# Reshaping a minibinder against a DUF72 protein

The target is a DUF72 domain-containing protein, possibly represented here by a single domain. Its site combines an exposed strand, neighbouring helical surfaces and loops bearing aromatic and charged side chains.

Target sequence: RYAARLGSVEINTSFYRPHLPTTYARWACSVPTYFRFAVKLPRTITHELRLEGCEDALDAFLGQCQHLGDRLGCLLVQLPPSLAHDASRDRCFFEYLRQRHAGHVAVEPRHASWQAAQSMLMDLCI

Starting binder, 70 residues: NDFPPFRLEKEAEDDDGGSMRAVLVAETREEVRMLIRAIENMLEDIEGVPSPNYIKMLREALEELKEALQ

The predicted pose of the binder on its target:
Amino acid sequence: RYAARLGSVEINTSFYRPHLPTTYARWACSVPTYFRFAVKLPRTITHELRLEGCEDALDAFLGQCQHLGDRLGCLLVQLPPSLAHDASRDRCFFEYLRQRHAGHVAVEPRHASWQAAQSMLMDLCI
Amino acid sequence: NDFPPFRLEKEAEDDDGGSMRAVLVAETREEVRMLIRAIENMLEDIEGVPSPNYIKMLREALEELKEALQ
């Protein structure tokens, strides 16, 4: 039974700059136990690297936000409007992410070509 | 038990043209106080980040939480 006590807030600032592990831990300790955070992936990964060669950046980001512990509800992958879907690039990125994060992942594509990505995302439970 | 359940949903447009959302739920005064402290800490920790719409959303939520305690 979870729907009655759901509270959440998006951490948007992770898009613009990294936050320390201790900062994420402090935020987690400040909220009631039912509360969850949605954390936006850094602009470096989605907008600058455009999902290519971002393993080190992704590892660093996950090492930071995982200090939210059980308060981490969702990773939000918001993509630039100019980023068209590329089957091999995108499968490679989301497989790497799924191997390192078992929790909820929400993708917000903004280019129409991503309609073709649904089966790949479903295969990866996204 | 003289505290009615608190629920606040805020949605705002971020600077990238997308949307941001907060859903704040509390059933006790202590839970409201925890949320106040959490948002105050977040506002302090994000000082200098170029997210004016996000900061505005958090400040508006903070005001409503404080009003719920009066």

All structures and effects described here are computational predictions, not measurements. Each step swaps binder residues in the parent sequence, the best design up to that point.

## Step 1: Ile46Thr, Val49Phe, Tyr54Asn

Ile46Thr, Val49Phe and Tyr54Asn are predicted to be strongly deleterious, leaving no reliable placement for the binder. All three original side chains pack against target Thr13. Changing their size or polarity together may dismantle that cluster.

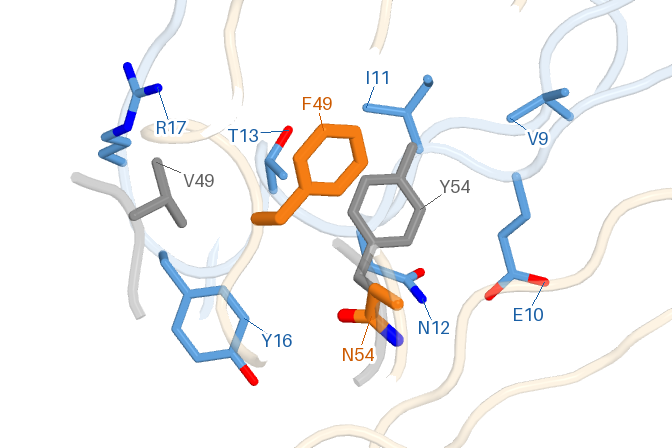
Tyr54Asn and Val49Phe near target Glu10, Thr13 and Tyr16, with old side chains gray, new ones orange and target residues blue. Each close-up shows one of several predicted models, with close polar atoms joined by dashes; the description keeps to bonds found in a majority of the models.

## Step 2: Met34Phe, Ala38Asn

With Met34Phe and Ala38Asn, predicted binding is sharply reduced and the docking becomes uncertain. In the parent's first helix, Met34 rests on target Val31 and Pro32, and Ala38 on Ser30. Bulkier replacements may not fit this close approach.

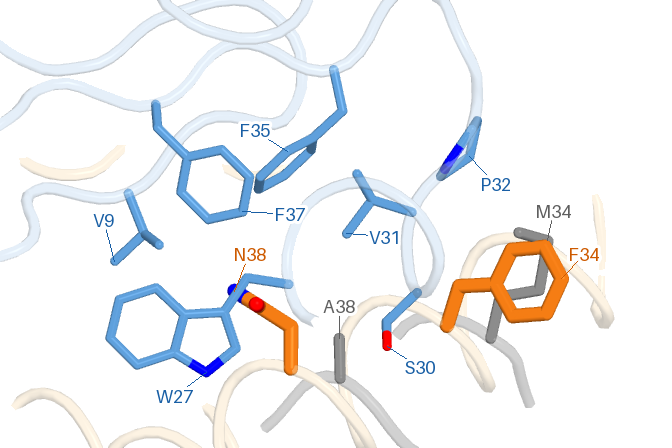
Ala38Asn and Met34Phe beside target Ser30, Val31 and Pro32.

## Step 3: Asp15Trp, Met42Ile

Asp15Trp with Met42Ile is predicted to be neutral, so the parent stays. Trp15 adds packing on target Phe15 and Tyr16, while the shorter Ile42 keeps target Trp27 but loses Phe37. Gain and loss may cancel.

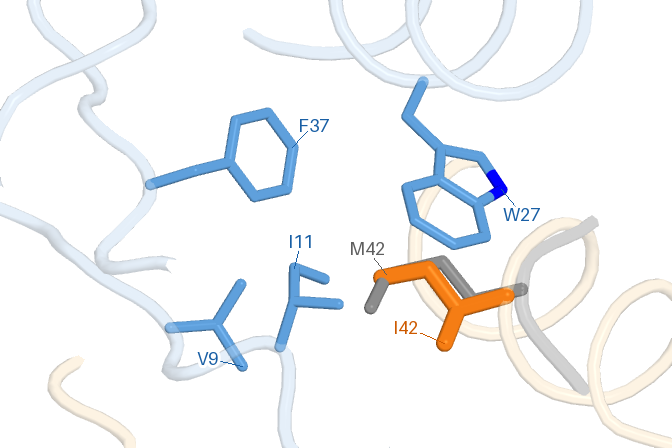
Met42Ile near target Trp27 and Phe37.

## Step 4: Asp14Asn, Ala22Arg

Asp14Asn and Ala22Arg make the modelled interaction much weaker, with no dependable binding geometry. Asparagine lacks the charge for Asp14's salt bridge to target Lys40. Arginine brings bulk and charge where strand residue Ala22 meets target Val9. Either could be responsible.

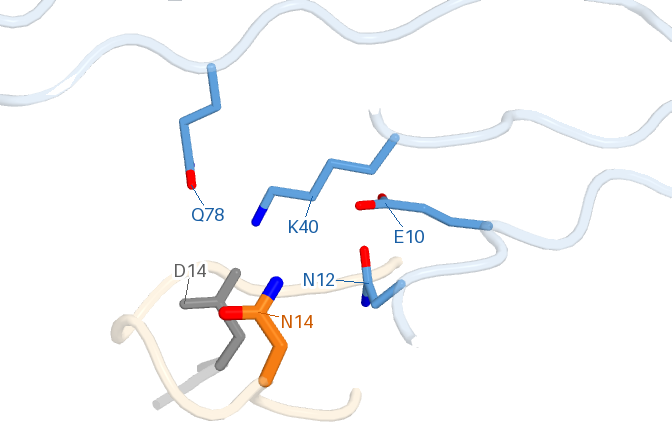
Asp14Asn near target Glu10 and Lys40.

## Step 5: Ala22Ile, Met34Pro, Tyr54Glu

Combining Ala22Ile, Met34Pro and Tyr54Glu is predicted to be highly deleterious, and the complex is left unresolved. Isoleucine may crowd target Val9, proline tends to break helices, and glutamate replaces a ring packed against target Glu10 with a like charge.

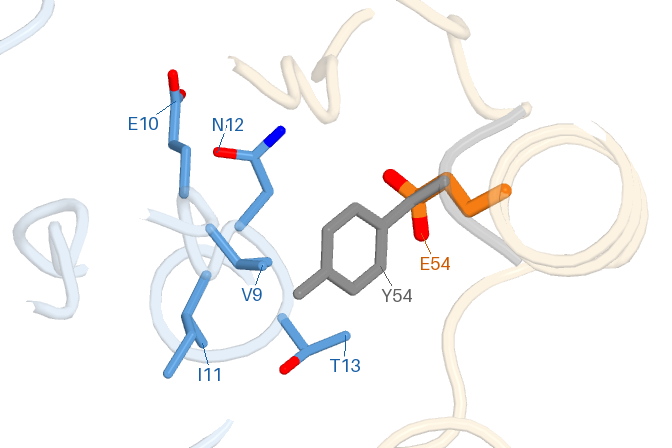
Tyr54Glu beside target Glu10, Asn12 and Thr13.

## Step 6: Asp16Asn, Glu47Lys

With Asp16Asn and Glu47Lys, predicted binding is improved, and both enter the parent sequence. Loop residue Asn16 keeps the backbone hydrogen bond to target Arg110, adds packing on Phe15 and hydrogen-bonds to Gln78, as binder Asp14 now does too. Position 47 only grazes target Arg17 either way. The contacts point to the neutral amide, though neither swap is tested alone.

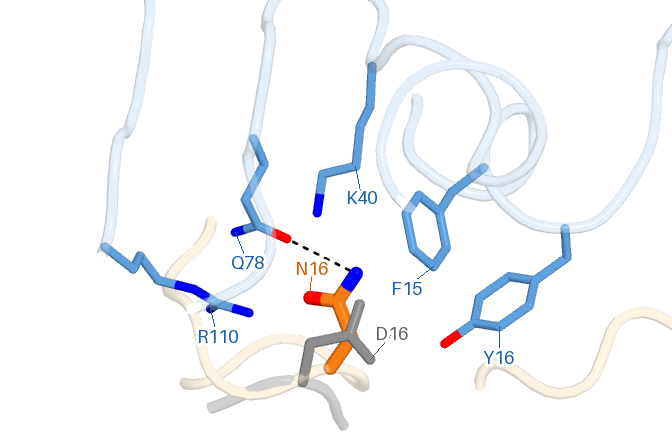
Asp16Asn among target Phe15, Gln78 and Arg110.

## Step 7: Asn16Asp, Tyr54Ser

The modelled interaction gets weaker with Asn16Asp and Tyr54Ser, and both are dropped. Asp16 makes only glancing contact, and binder Asp14 loses target Lys40 and Gln78. Ser54 hydrogen-bonds to target Asn12 but gives up the ring's packing.

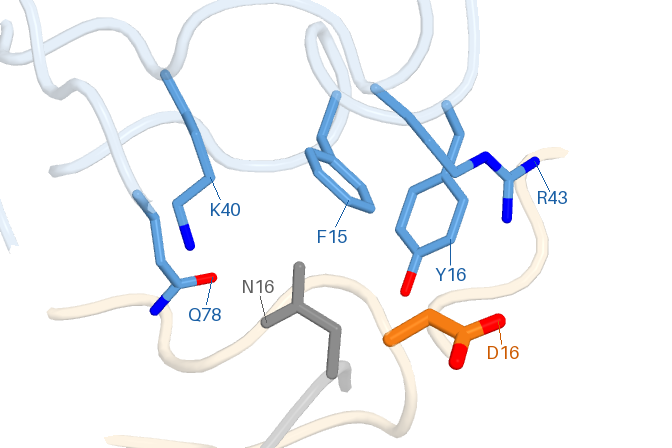
Asn16Asp near target Phe15, Tyr16 and Gln78.

## Step 8: Gly18Ile, Leu35Gln

Gly18Ile plus Leu35Gln greatly reduces predicted binding, and no convincing arrangement emerges. Gly18 lies near target Gln78, Glu108 and Arg110, perhaps with little room to spare. Glutamine puts a polar group where Leu35 covers nonpolar target Pro32 and Phe35.

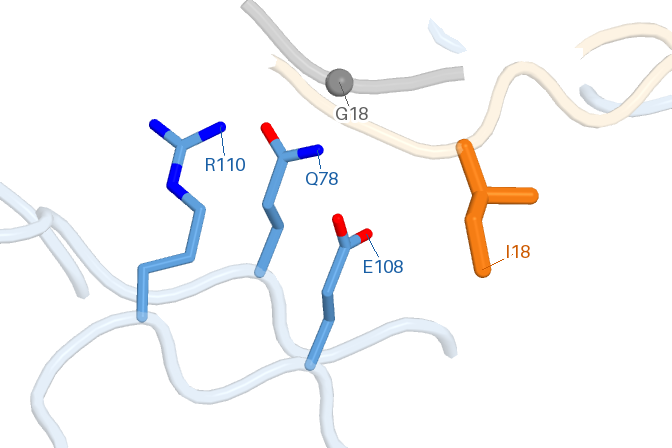
Gly18Ile, overlaid on the parent's pose, near target Gln78, Glu108 and Arg110.

## Step 9: Asp14Asn, Ala22Pro, Ile46Asp

Asp14Asn, Ala22Pro and Ile46Asp are predicted to be severely deleterious, with the binder's position left in doubt. The charge facing target Lys40 disappears, proline likely distorts the pairing strand, and a carboxylate replaces hydrophobic packing on target Thr13 and Trp27.

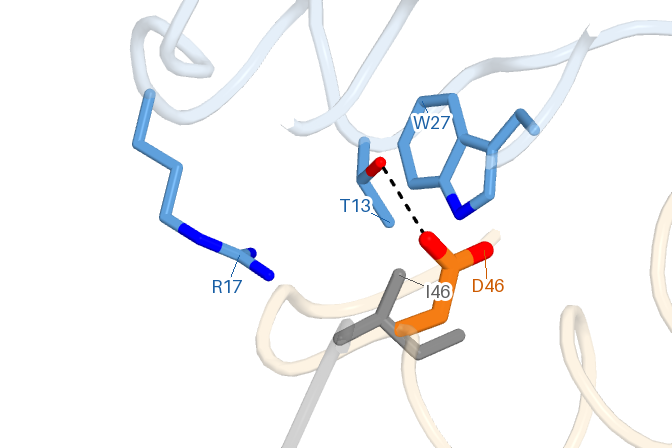
Ile46Asp near target Thr13 and Trp27.

## Step 10: Asn41Leu, Ser51Ala

Asn41Leu and Ser51Ala make the modelled interaction stronger and are carried forward. Both original residues merely skim the target. Now Leu41, on the first helix, packs against target Arg26 and Trp27, and loop residue Ala51 against Tyr16. Nonpolar groups seem to suit these aromatic surfaces.

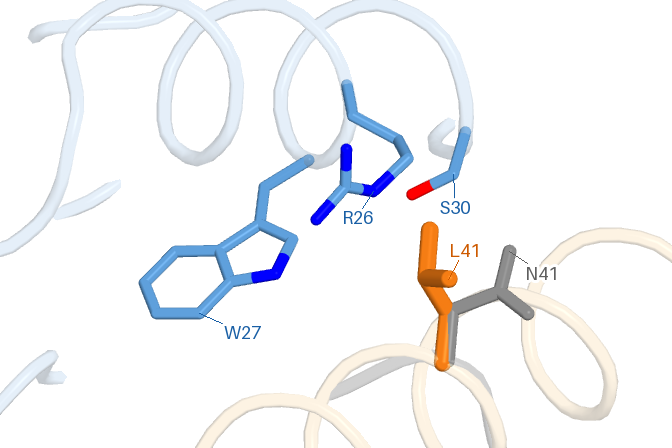
Asn41Leu beside target Arg26, Trp27 and Ser30.

## Step 11: Asp45Tyr, Met57Phe

Predicted binding is reduced by Asp45Tyr with Met57Phe, so the parent stands. Tyr45 still packs on target Thr23 and Trp27 and reaches Arg17 through a backbone hydrogen bond, but the salt bridge to Arg26 becomes a hydrogen bond. Binder Ile46 loses Trp27, which suggests crowding. Position 57 makes no lasting target contact.

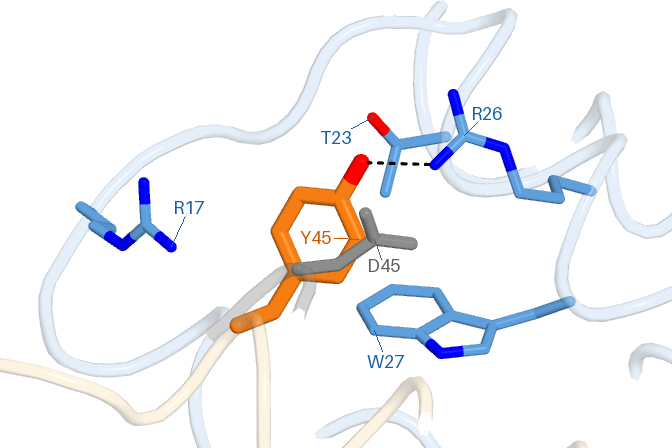
Asp45Tyr among target Arg17, Thr23, Arg26 and Trp27.

## Step 12: Met20Leu, Glu27Arg

The pair Met20Leu and Glu27Arg is predicted to be deleterious. Leu20 packs on target Asn12 as methionine does. Arg27 shifts to target Tyr34, and the salt bridges from binder positions 27 and 31 to target Arg5 both vanish, making charge reversal the likelier cause.

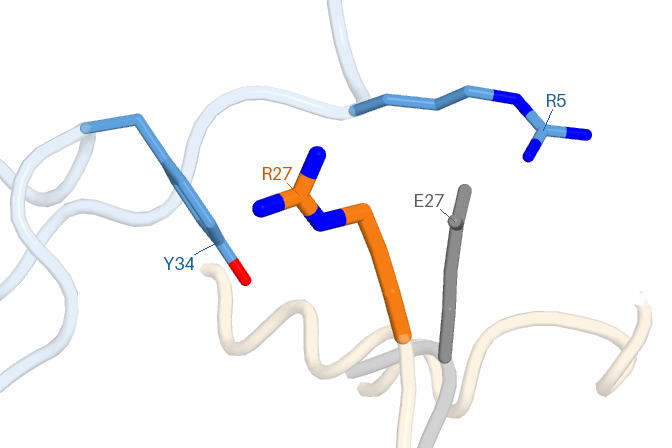
Glu27Arg near target Arg5 and Tyr34.

## Step 13: Pro5Gly, Ser19Arg, Asp45Tyr

Under Pro5Gly, Ser19Arg and Asp45Tyr, the modelled interaction gets weaker. Positions 5 and 19 have little target contact before or after. Tyr45 repeats its step 11 contacts, and binder Ile46 again loses target Trp27, hinting that these neighbours compete for space.

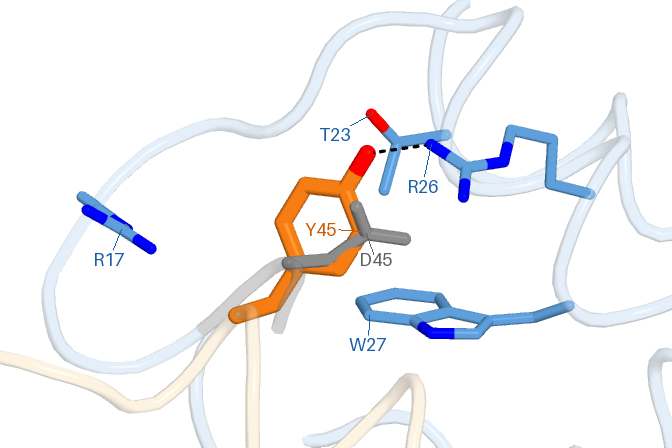
Asp45Tyr beside target Thr23, Arg26 and Trp27.

## Step 14: Arg21Ser, Glu31Asp

Arg21Ser and Glu31Asp leave predicted binding essentially unchanged and are not kept. Position 21 bonds to target Glu10 backbone to backbone, which serine can also do. The shorter Asp31 trades the salt bridge to target Arg5 for packing on Pro32 and a hydrogen bond to Tyr34.

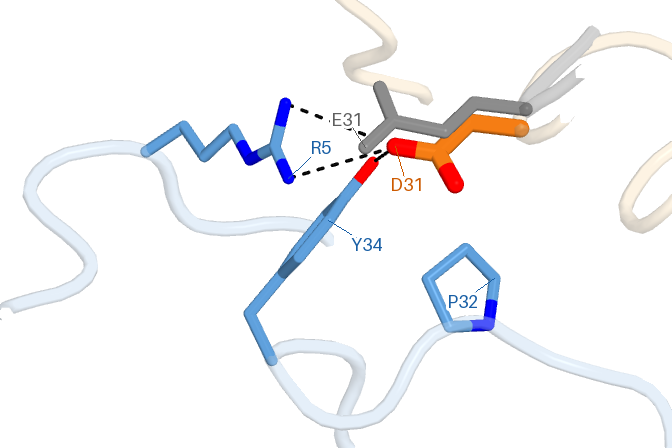
Glu31Asp near target Arg5, Pro32 and Tyr34.

## Step 15: Asp15Pro, Arg21Gln, Gly48Met

Predicted binding falls steeply with Asp15Pro, Arg21Gln and Gly48Met. Gln21 preserves strand pairing, and Met48 finds no stable partner. Pro15 loses the backbone hydrogen bond to target Tyr16, while binder Asp14 and Asn16 both lose target Gln78, so proline may be reshaping this loop.

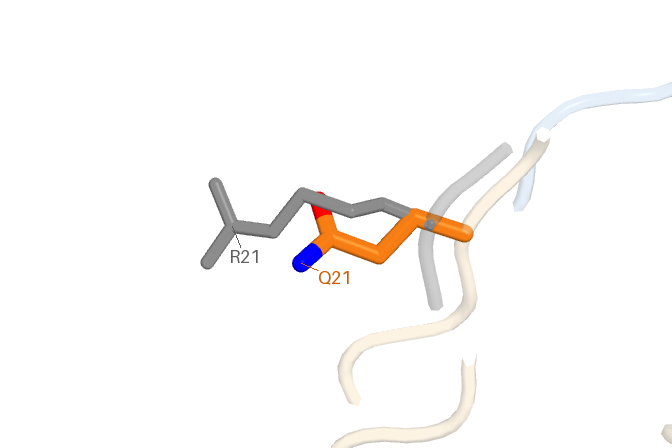
Arg21Gln, with no target residue close enough to be drawn.

## Step 16: Leu41Tyr, Tyr54Ser

Leu41Tyr with Tyr54Ser is predicted to be strongly deleterious. Tyr41 packs on target Arg26 and Ser30 but leaves Trp27. As in step 7, Ser54 gives up packing on target Glu10, Asn12 and Thr13, and binder Asp14 loses target Lys40. The ring at 54 may therefore help position the wider interface.

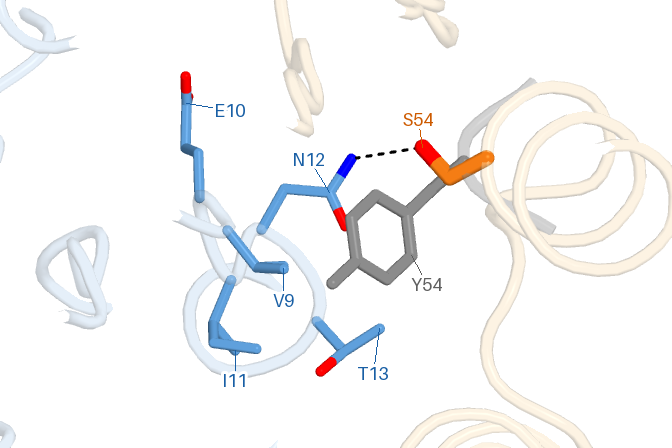
Tyr54Ser beside target Glu10, Asn12 and Thr13.

## Step 17: Asp45Tyr, Ile46Val, Met57Phe

With Asp45Tyr, Ile46Val and Met57Phe, the modelled interaction gets stronger, and all three join the parent sequence. Only Ile46Val separates this design from step 11, so it makes the difference in this background. Val46 itself just brushes target Thr13, and Tyr45 makes the same contacts as in that step. However, binder Met42 now reaches target Ile11, and Tyr54 bonds to the backbone of target Asn12. The smaller valine probably lets its neighbours settle.

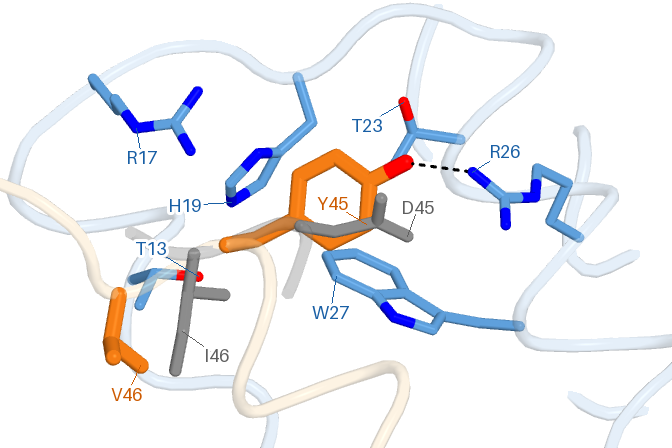
Asp45Tyr and Ile46Val near target Thr13, Arg17, Arg26 and Trp27.

## Step 18: Ala22Val, Val49Gln

Ala22Val and Val49Gln greatly weaken the modelled interaction and are discarded. Val22 still packs on target Val9. Gln49 keeps target Tyr16 but loses Thr13, as does binder Tyr54, although Val46 moves onto it. A polar side chain may disturb this cluster, but these modest shifts do not fully explain so large a drop.

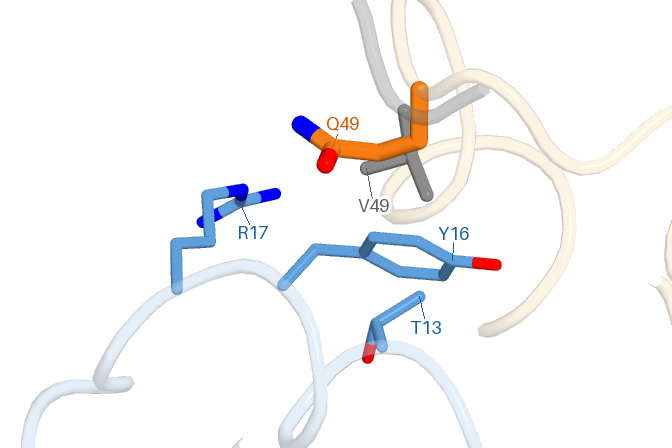
Val49Gln near target Thr13, Tyr16 and Arg17.

## The final design

The best design comes from step 17, with predicted binding far better than at the start and a confidently modelled interface. It carries Asp16Asn, Asn41Leu, Asp45Tyr, Ile46Val, Glu47Lys, Ser51Ala and Met57Phe.

Final sequence: NDFPPFRLEKEAEDDNGGSMRAVLVAETREEVRMLIRAIELMLEYVKGVPAPNYIKFLREALEELKEALQ

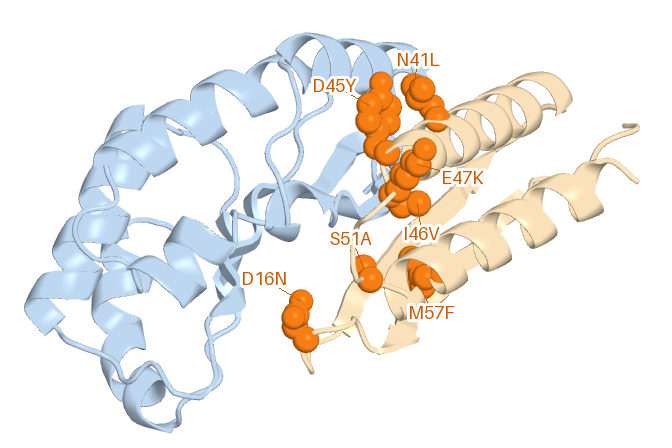
The final complex, with the target pale blue, the binder pale orange and side chains that differ from the start as orange spheres.

## What this target wants

The predictions favor a binder strand paired with the target's, with binder Val23 bonding to the backbone of target Ser8 and a small Ala22 facing Val9. Alongside it, they favor a largely nonpolar helix face: binder Met34 and Leu35 around target Pro32, compact Ala38 at Ser30, and Leu41 and Met42 on Trp27. Binder Tyr45 joins that face favorably only when accompanied by Val46.

Around target Thr13 and Tyr16, the favored binder residues are nonpolar Val49, Pro50 and Ala51, plus aromatic Tyr54. Polar anchors flank the site: binder Asp14 for target Lys40, neutral Asn16 near Phe15 and Arg110, and acidic Glu27 for Arg5. Binder positions 21 and 31 appear more tolerant.

The models argue against losing the ring at binder position 54, enlarging 22 or 38, placing polar groups at 35, 46 or 49, reversing the charge at 27, and putting proline at 15, 22 or 34. Because these swaps come in combinations, each individual preference remains an inference.